# Designing a minibinder against an HTH cro/C1-type protein

A phenylalanine lies in a hydrophobic patch of this target, where the binder's first and last helices come together. The target is an HTH cro/C1-type domain-containing protein from Alphaproteobacteria, and the binder has 66 residues. Every structure and binding effect here comes from prediction, not from laboratory measurement.

Target sequence: MSDKEAKQRFADDLERLMDLSGKPRKDIAKELGYDNANVISMFKKGTTKVPFNRIPALARVLEVDPKWLFFRAMKEYEPELIEVIAEIYGQIITDNERRLLEVVREETEFQNPRLDAEREQELRQLLHKWRMKDEVELLNRGGSVSK

Starting binder: DVSLDDYTDEELAALAKLYRIVKEDAEELKERYGVGPPDPAQEAFLTNPENGLQLFVQWLHDFFNQ

A model of the two together, with the target as the first chain:
Amino acid sequence: MSDKEAKQRFADDLERLMDLSGKPRKDIAKELGYDNANVISMFKKGTTKVPFNRIPALARVLEVDPKWLFFRAMKEYEPELIEVIAEIYGQIITDNERRLLEVVREETEFQNPRLDAEREQELRQLLHKWRMKDEVELLNRGGSVSK
Amino acid sequence: DVSLDDYTDEELAALAKLYRIVKEDAEELKERYGVGPPDPAQEAFLTNPENGLQLFVQWLHDFFNQ
Repeated sequence: MSDKEAKQRFADDLERLMDLSGKPRKDIAKELGYDNANVISMFKKGTTKVPFNRIPALARVLEVDPKWLFFRAMKEYEPELIEVIAEIYGQIITDNERRLLEVVREETEFQNPRLDAEREQELRQLLHKWRMKDEVELLNRGGSVSK
Repeated sequence: DVSLDDYTDEELAALAKLYRIVKEDAEELKERYGVGPPDPAQEAFLTNPENGLQLFVQWLHDFFNQ
């Protein structure tokens, strides 16, 4: 994968996140430690990579999960490292887990809502329902689970 | 807190490669926009040739365990 393509795919993600944050580029730049917004524009256009060490501050200002953003950048910039690094830190994200997170982001319109105790309980009940349905379907097929 | 001895050879190779990438990207950004490291912990691992990898690995460990 070319460096230009990787910078562009992450830049597309950044553009969406920055638009949803509603924050002026100058405020984003200030949080990242830059004097002006020009570098933010370069990240957005995909002409400059965001260094990994700036990802925690970027996630903070955009109000997204910092570990997710780090691995999102790694997936696009350095995909050969993601499996080992995720394994070291217990952050193995399967394709199904990635898709789940995409659904969450889309349904919350990228507002990054906090998962308070009530919302956590509702989510646990939904996931339990999924698990029960899958177990019934497995039993109906006489089945093996392919995973 | 962490030691480089805590990692397998494969893990350490990946961490070392990530560290090199972070350094290279930070240098490019500094050259293009004149911007230095954002805080002292990051300055420490970016500018210390003898212990930089250890400091980077510690920073990354702290990041993922917070």

Each round mutates the incumbent, the best design so far, and is compared with it. Mutations are always in the binder, and the residues they touch belong to the target.

## Helix 1 and the helix 3 patch

Q: Round 1 tries E10→S/L29→Y/R32→D in helix 1. E10 rests on the target's V84, L29 on Y34 and P51, and R32 grazes T47 and T48. Is the modelled complex more or less stable?

A: About equally stable, so the starting design stays. The tyrosine hydrogen-bonds to the target's Y34 and also reaches V39, F43 and R54, while the serine and aspartate touch little or nothing. Gains and losses may cancel.

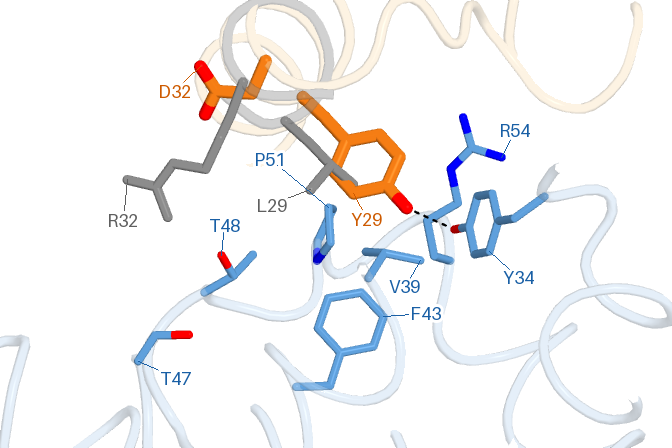
L29→Y and R32→D near the target's Y34, F43, T48 and P51, with old side chains gray, new ones orange and target residues blue. Each close-up shows one of several predicted models, with close polar atoms joined by dashes; a bond that most other predictions lack is treated as absent in the text.

Q: Round 2 brings E11→D/L15→Y/Y33→F. E11 lies against the target's I88, L15 against I85, I88 and Y89, and Y33 against V39 and M42. Is the predicted interaction reinforced?

A: No, it is likely undermined. The new tyrosine keeps leucine's partners and hydrogen-bonds to the target's Y89, while the phenylalanine shifts to Y34. A bulky polar ring may fit poorly among the isoleucines, though any of these mutations could contribute.

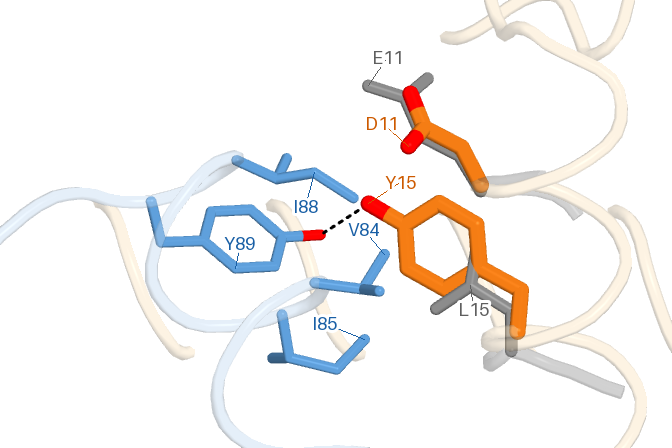
L15→Y and E11→D beside the target's V84, I85, I88 and Y89.

Q: Round 3 tests Q42→N/F63→Y/F64→K. Q42, in helix 2, hydrogen-bonds to the target's N53. In helix 3, F63 covers P56, P66 and F70, and F64 lies among K67, F70, F71, Y89 and Q91. Which way, if any, does computed binding move?

A: Sharply downward. The tyrosine keeps its packing, but the asparagine holds the target's N53 only through a backbone bond, and the lysine retains only Y89. Replacing a ring with a charge in this aromatic cluster is plausibly costly.

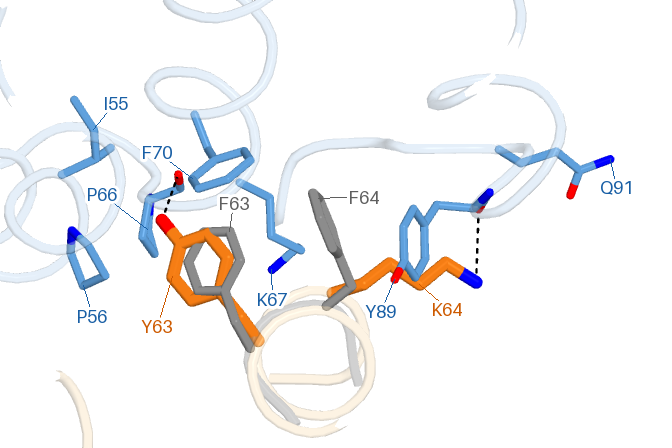
F64→K and F63→Y with the target's P56, P66, K67, F70 and Y89.

## The two ends of helix 1

Q: Round 4 introduces A14→Y/L29→V/P37→Y. A14 touches the target's V84, L29 meets Y34 and P51, and P37, in a loop, skims R54. What happens to predicted affinity?

A: It rises, and this design becomes the incumbent. The tyrosine at 14 adds the target's L81, while the other new residues keep much the same partners. The contacts do not reveal which mutation matters.

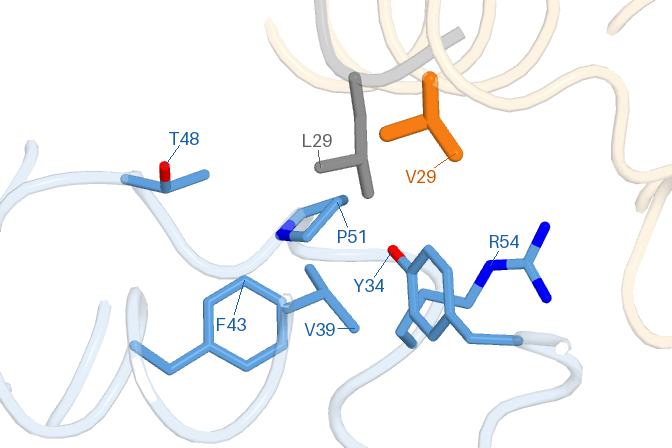
L29→V near the target's Y34, F43 and P51.

Q: Round 5 makes the reversion Y14→A, removing a ring that lies over the target's L81 and V84. Would the computed complex be more or less stable?

A: About equally stable, and the incumbent keeps Y14. Alanine reaches only the target's V84, so the extra coverage seems dispensable. The previous gain probably owes more to position 29 or 37.

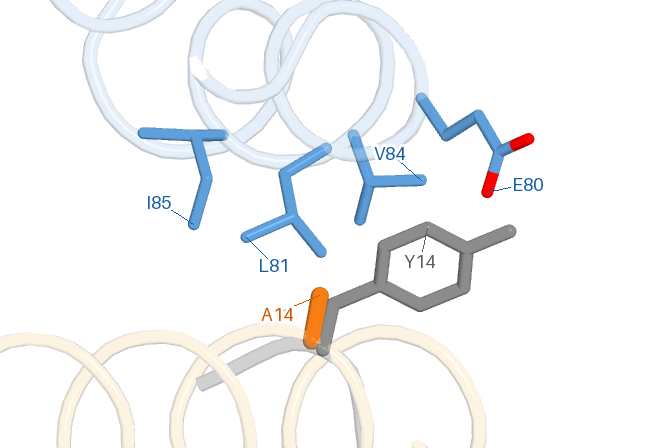
Y14→A facing the target's E80, L81, V84 and I85.

Q: Round 6 tries V29→H, where valine sits against the target's Y34 and P51. Is the modelled interaction reinforced?

A: Yes, likely reinforced, and H29 is carried forward. Histidine hydrogen-bonds to the target's Y34 and the backbone of K49 while resting on F43 and P51. A compact ring that offers both polar atoms and a flat face seems to suit this partly polar pocket.

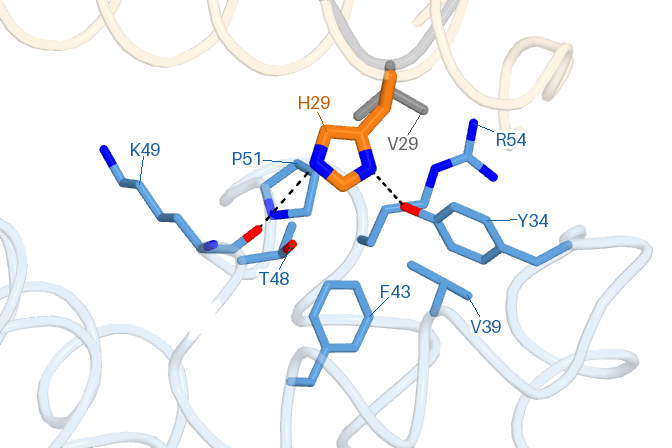
V29→H among the target's Y34, F43, K49 and P51.

## The connecting loop and the flanking helices

Q: Round 7 combines E11→D/V35→S/F63→R. E11 touches the target's I88, the loop residue V35 touches Y34 and R54, and F63 spans P56, P66, K67 and F70. In what direction does predicted binding go?

A: Steeply downward. The aspartate keeps the target's I88 and the serine hydrogen-bonds to R54, but the arginine holds only P56. Lost ring packing, with a positive charge placed near the target's K67, is a likely contributor.

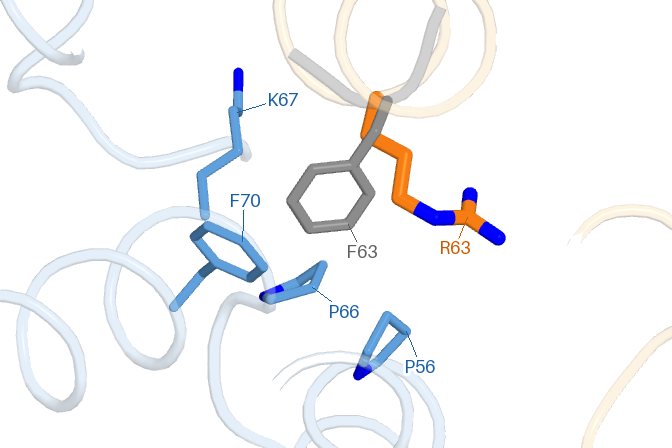
F63→R beside the target's P56, P66, K67 and F70.

Q: Round 8 tests L15→F/Y37→Q/H61→F. L15 nestles against the target's I85, I88 and Y89, while Y37 brushes R54 and H61 brushes Y89. What does this do to computed affinity?

A: It lowers it. Position 15 keeps its partners, 61 settles on the target's Y89, and 37 loses touch. The binder's Y7 also leaves I88. As in round 2, a ring at 15 may crowd the site, but its effect is not isolated.

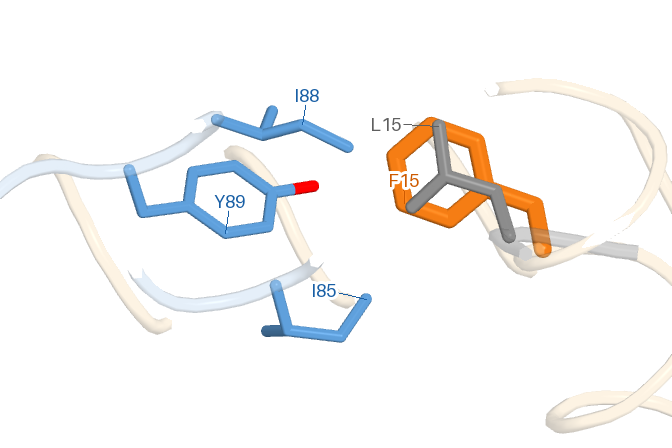
L15→F against the target's I85, I88 and Y89.

Q: Round 9 makes V22→F, midway along helix 1, where valine touches the target's F52. Is the predicted complex more or less stable?

A: About equally stable, so valine stays. The ring extends to the target's N53 and F70, but the binder's L15 loses I85 and H29 loses its bond to K49. Extra packing here may be paid for elsewhere.

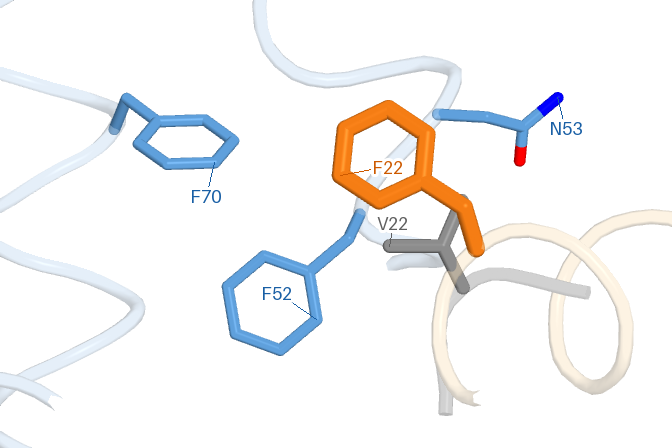
V22→F with the target's F52, N53 and F70.

Q: Round 10 brings Y14→F/V35→I/L60→E. Y14 covers the target's L81 and V84, V35 meets Y34 and R54, and L60, in helix 3, presses on F70 and Y89. Is the computed interaction reinforced?

A: No, it is likely badly undermined. All the new residues keep the old partners, and the isoleucine adds the target's G33. The main suspect is glutamate, since a carboxylate pressed against aromatic rings gives up water for little return.

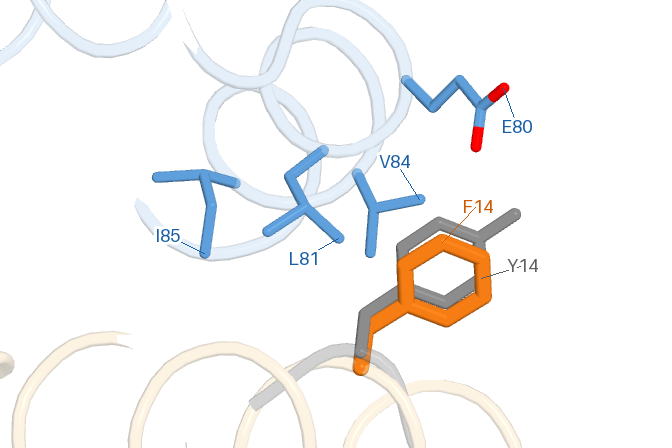
Y14→F near the target's L81, V84 and I85.

Q: Round 11 tries Y33→F alone, where tyrosine lies on the target's Y34 and V39. Does modelled binding move?

A: It stays put, and the incumbent keeps tyrosine. Phenylalanine holds both partners and adds the target's M42. The hydroxyl appears unnecessary, which also points to the other mutations as the trouble in round 2.

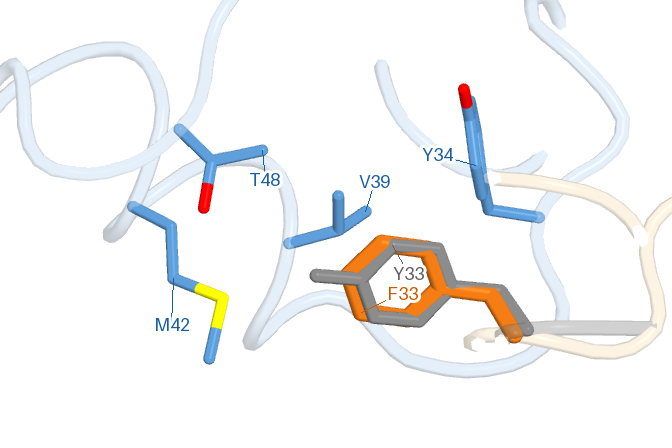
Y33→F beside the target's Y34, V39 and M42.

Q: Round 12 tests H29→V/P38→Q/L60→W. H29 bonds to the target's Y34 and K49, P38 leans on R54, and L60 on F70 and Y89. What becomes of predicted affinity?

A: It falls a long way. Valine gives up the hydrogen bonds, undoing round 6, while glutamine keeps the target's R54 and bonds to the backbone of L32. Tryptophan trades Y89 for M74 and I85, and the binder's F64 loses F70, suggesting that its bulk disturbs the cluster.

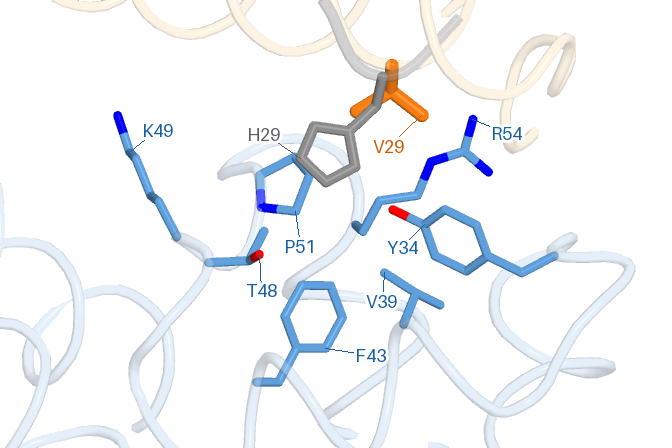
H29→V among the target's Y34, F43, K49 and P51.

## The hydrophobic face of helix 1 and the contact with N53

Q: Round 13 combines E11→D/L15→I/L18→N. E11 meets the target's I88, L15 meets I85, I88 and Y89, and L18 bridges F52 and L81. Would the modelled complex be more or less stable?

A: Much less stable. The aspartate and isoleucine touch only the target's I88, and the asparagine only L81. A polar amide at 18 is probably a poor substitute for leucine between hydrophobic side chains, though it is not tested alone.

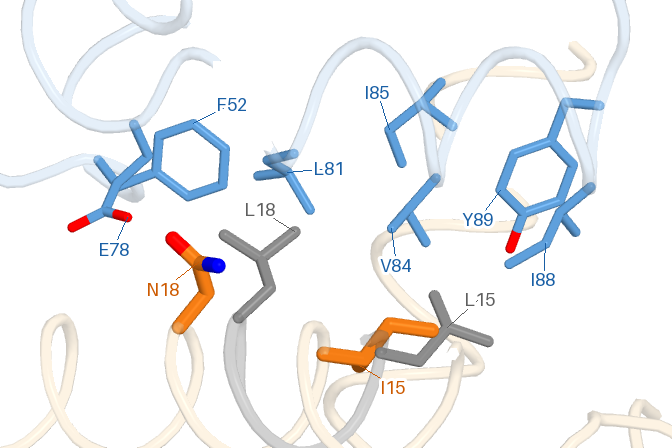
L18→N and L15→I facing the target's F52, L81, I85, I88 and Y89.

Q: Round 14 makes Q42→H, where glutamine hydrogen-bonds to both the side chain and the backbone of the target's N53. Is the predicted interaction reinforced?

A: No, it is likely undermined. Histidine keeps the backbone bond and reaches the target's P56, but loses the side-chain bond. Glutamine's flexible amide, both donor and acceptor, seems the better match for asparagine.

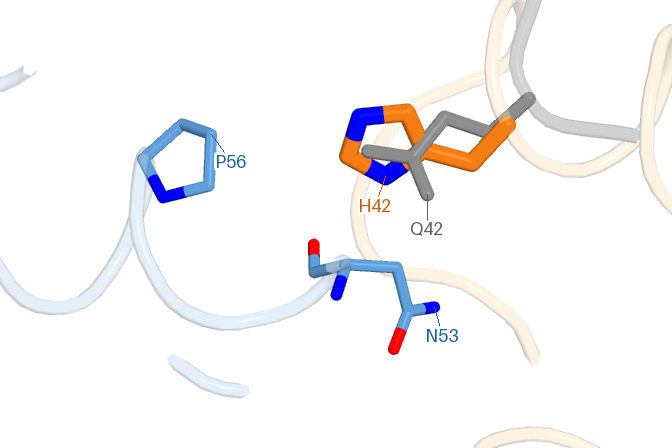
Q42→H with the target's N53 and P56.

Q: Round 15 tries Y14→H, again over the target's L81 and V84. Which way does computed binding shift?

A: Neither way, and tyrosine remains. Histidine covers the same residues. Together with the alanine result, this suggests a tolerant position.

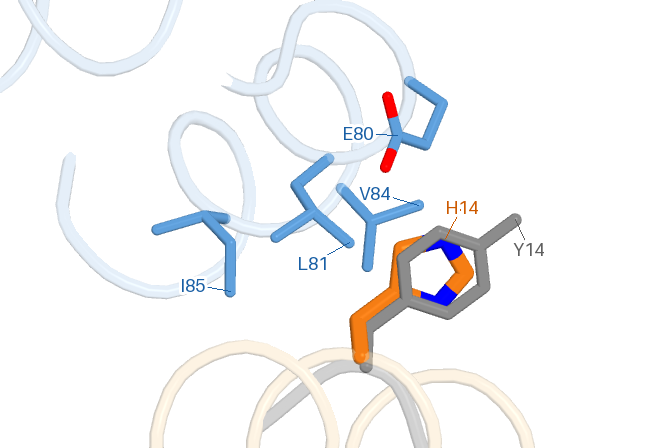
Y14→H near the target's E80, L81 and V84.

Q: Round 16 brings L15→A/H29→Q/V35→P. L15 fits against the target's I85, I88 and Y89, H29 engages Y34, F43, K49 and P51, and V35 touches Y34 and R54. What does this do to modelled affinity?

A: It lowers it greatly. Glutamine preserves the hydrogen bonds but loses the target's F43, while alanine and proline scarcely reach the target. Those bonds apparently cannot make up for so much lost packing.

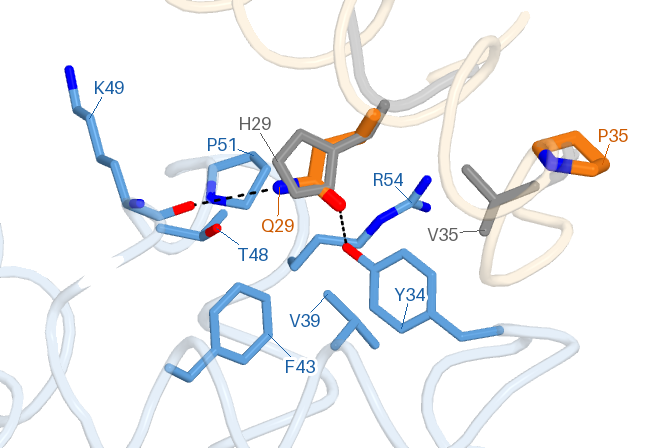
H29→Q and V35→P near the target's Y34, F43, K49, P51 and R54.

Q: Round 17 tests Y14→V/L15→I/D25→G. Y14 rests on the target's L81 and V84, L15 on I85, I88 and Y89, and D25 forms a salt bridge with K49 beside P51. Is the predicted complex more or less stable?

A: About equally stable, so the incumbent stands. The salt bridge disappears and isoleucine keeps only the target's I88, but valine picks up I85, perhaps compensating. The bridge looks expendable here, and isoleucine's tolerance strengthens the case against L18→N in round 13.

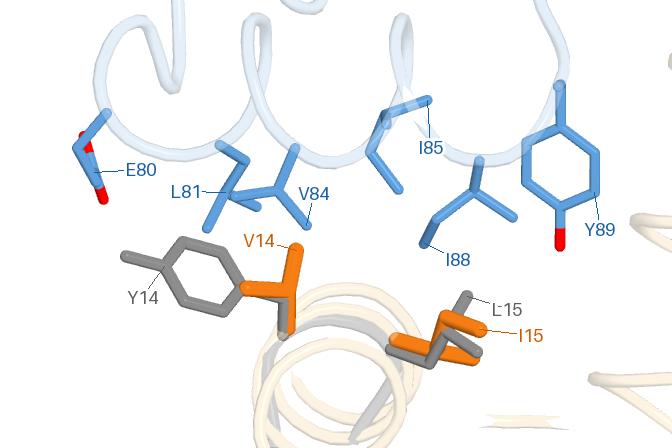
Y14→V and L15→I along the target's L81, V84, I85, I88 and Y89.

## The binder's C-terminal end

Q: Round 18 makes Q66→I at the binder's terminus, whose backbone hydrogen-bonds to the target's K67. Is the computed interaction reinforced?

A: No, it is likely undermined. Isoleucine lies on the target's Y89 and I92 instead, and the binder's K17 loses its salt bridge with E80. The new hydrophobic contact may draw the binder into a less favorable position.

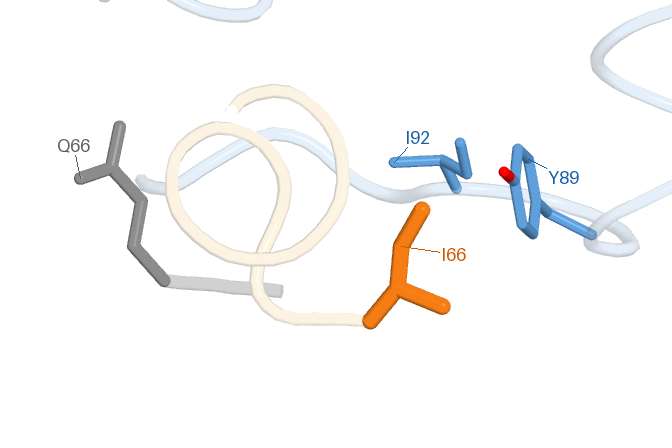
Q66→I beside the target's Y89 and I92, with the old binder laid onto the new pose.

Q: Round 19 combines L15→M/Q42→M/F64→Y. L15 touches the target's I85, I88 and Y89, Q42 bonds to N53, and F64 sits among K67, F70, F71, Y89 and I92. In what direction does predicted binding move?

A: Far downward. Methionine at 15 keeps only the target's I88, and methionine at 42 forms no hydrogen bond with N53. The tyrosine bonds to the target's backbone at K67 and F71 but stops packing on F71. Losing the N53 bonds probably contributes, consistent with round 14.

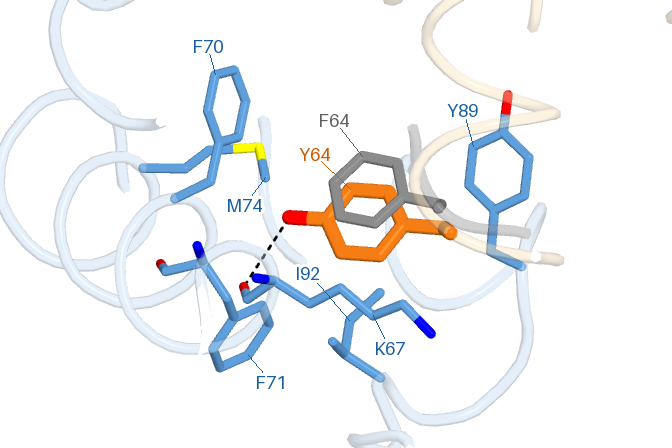
F64→Y among the target's K67, F70, F71, Y89 and I92.

## What this target wants

The best design is the incumbent from round 6, carrying A14→Y/L29→H/P37→Y relative to the start. It is predicted to bind far better than the starting binder, with a confidently modelled interface.

Final binder: DVSLDDYTDEELAYLAKLYRIVKEDAEEHKERYGVGYPDPAQEAFLTNPENGLQLFVQWLHDFFNQ

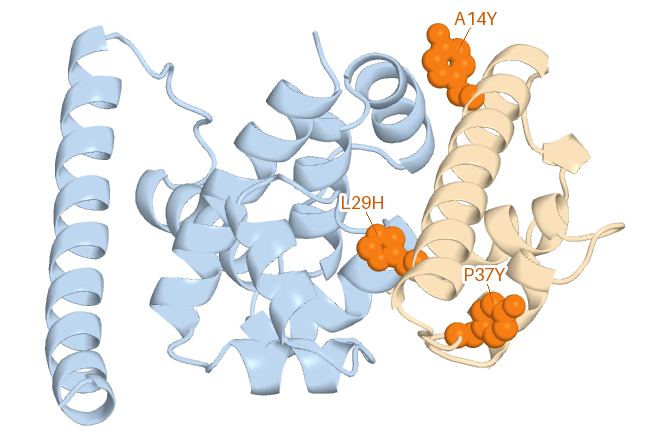
The whole final complex, with the target pale blue, the binder pale orange and side chains that differ from the start as orange spheres.

The predictions favor a hydrophobic core of contacts: the binder's L15 and L18 along the target's F52, L81, I85 and I88, and its L60, F63 and F64 around F70 and Y89. Leucines and phenylalanines suit these places. Designs with charges at 60, 63 or 64, asparagine at 18, rings at 15 or tryptophan at 60 all fare worse, though always alongside other mutations.

Single mutations give the clearest guidance on the polar contacts. The predictions favor histidine at 29 for the target's pocket of Y34, F43, K49 and P51, glutamine at 42 to pair with N53, and glutamine over isoleucine at 66, near K67. Binder positions 14, 22 and 33 allow some freedom, but adding hydrophobic contact there does not by itself improve predicted binding.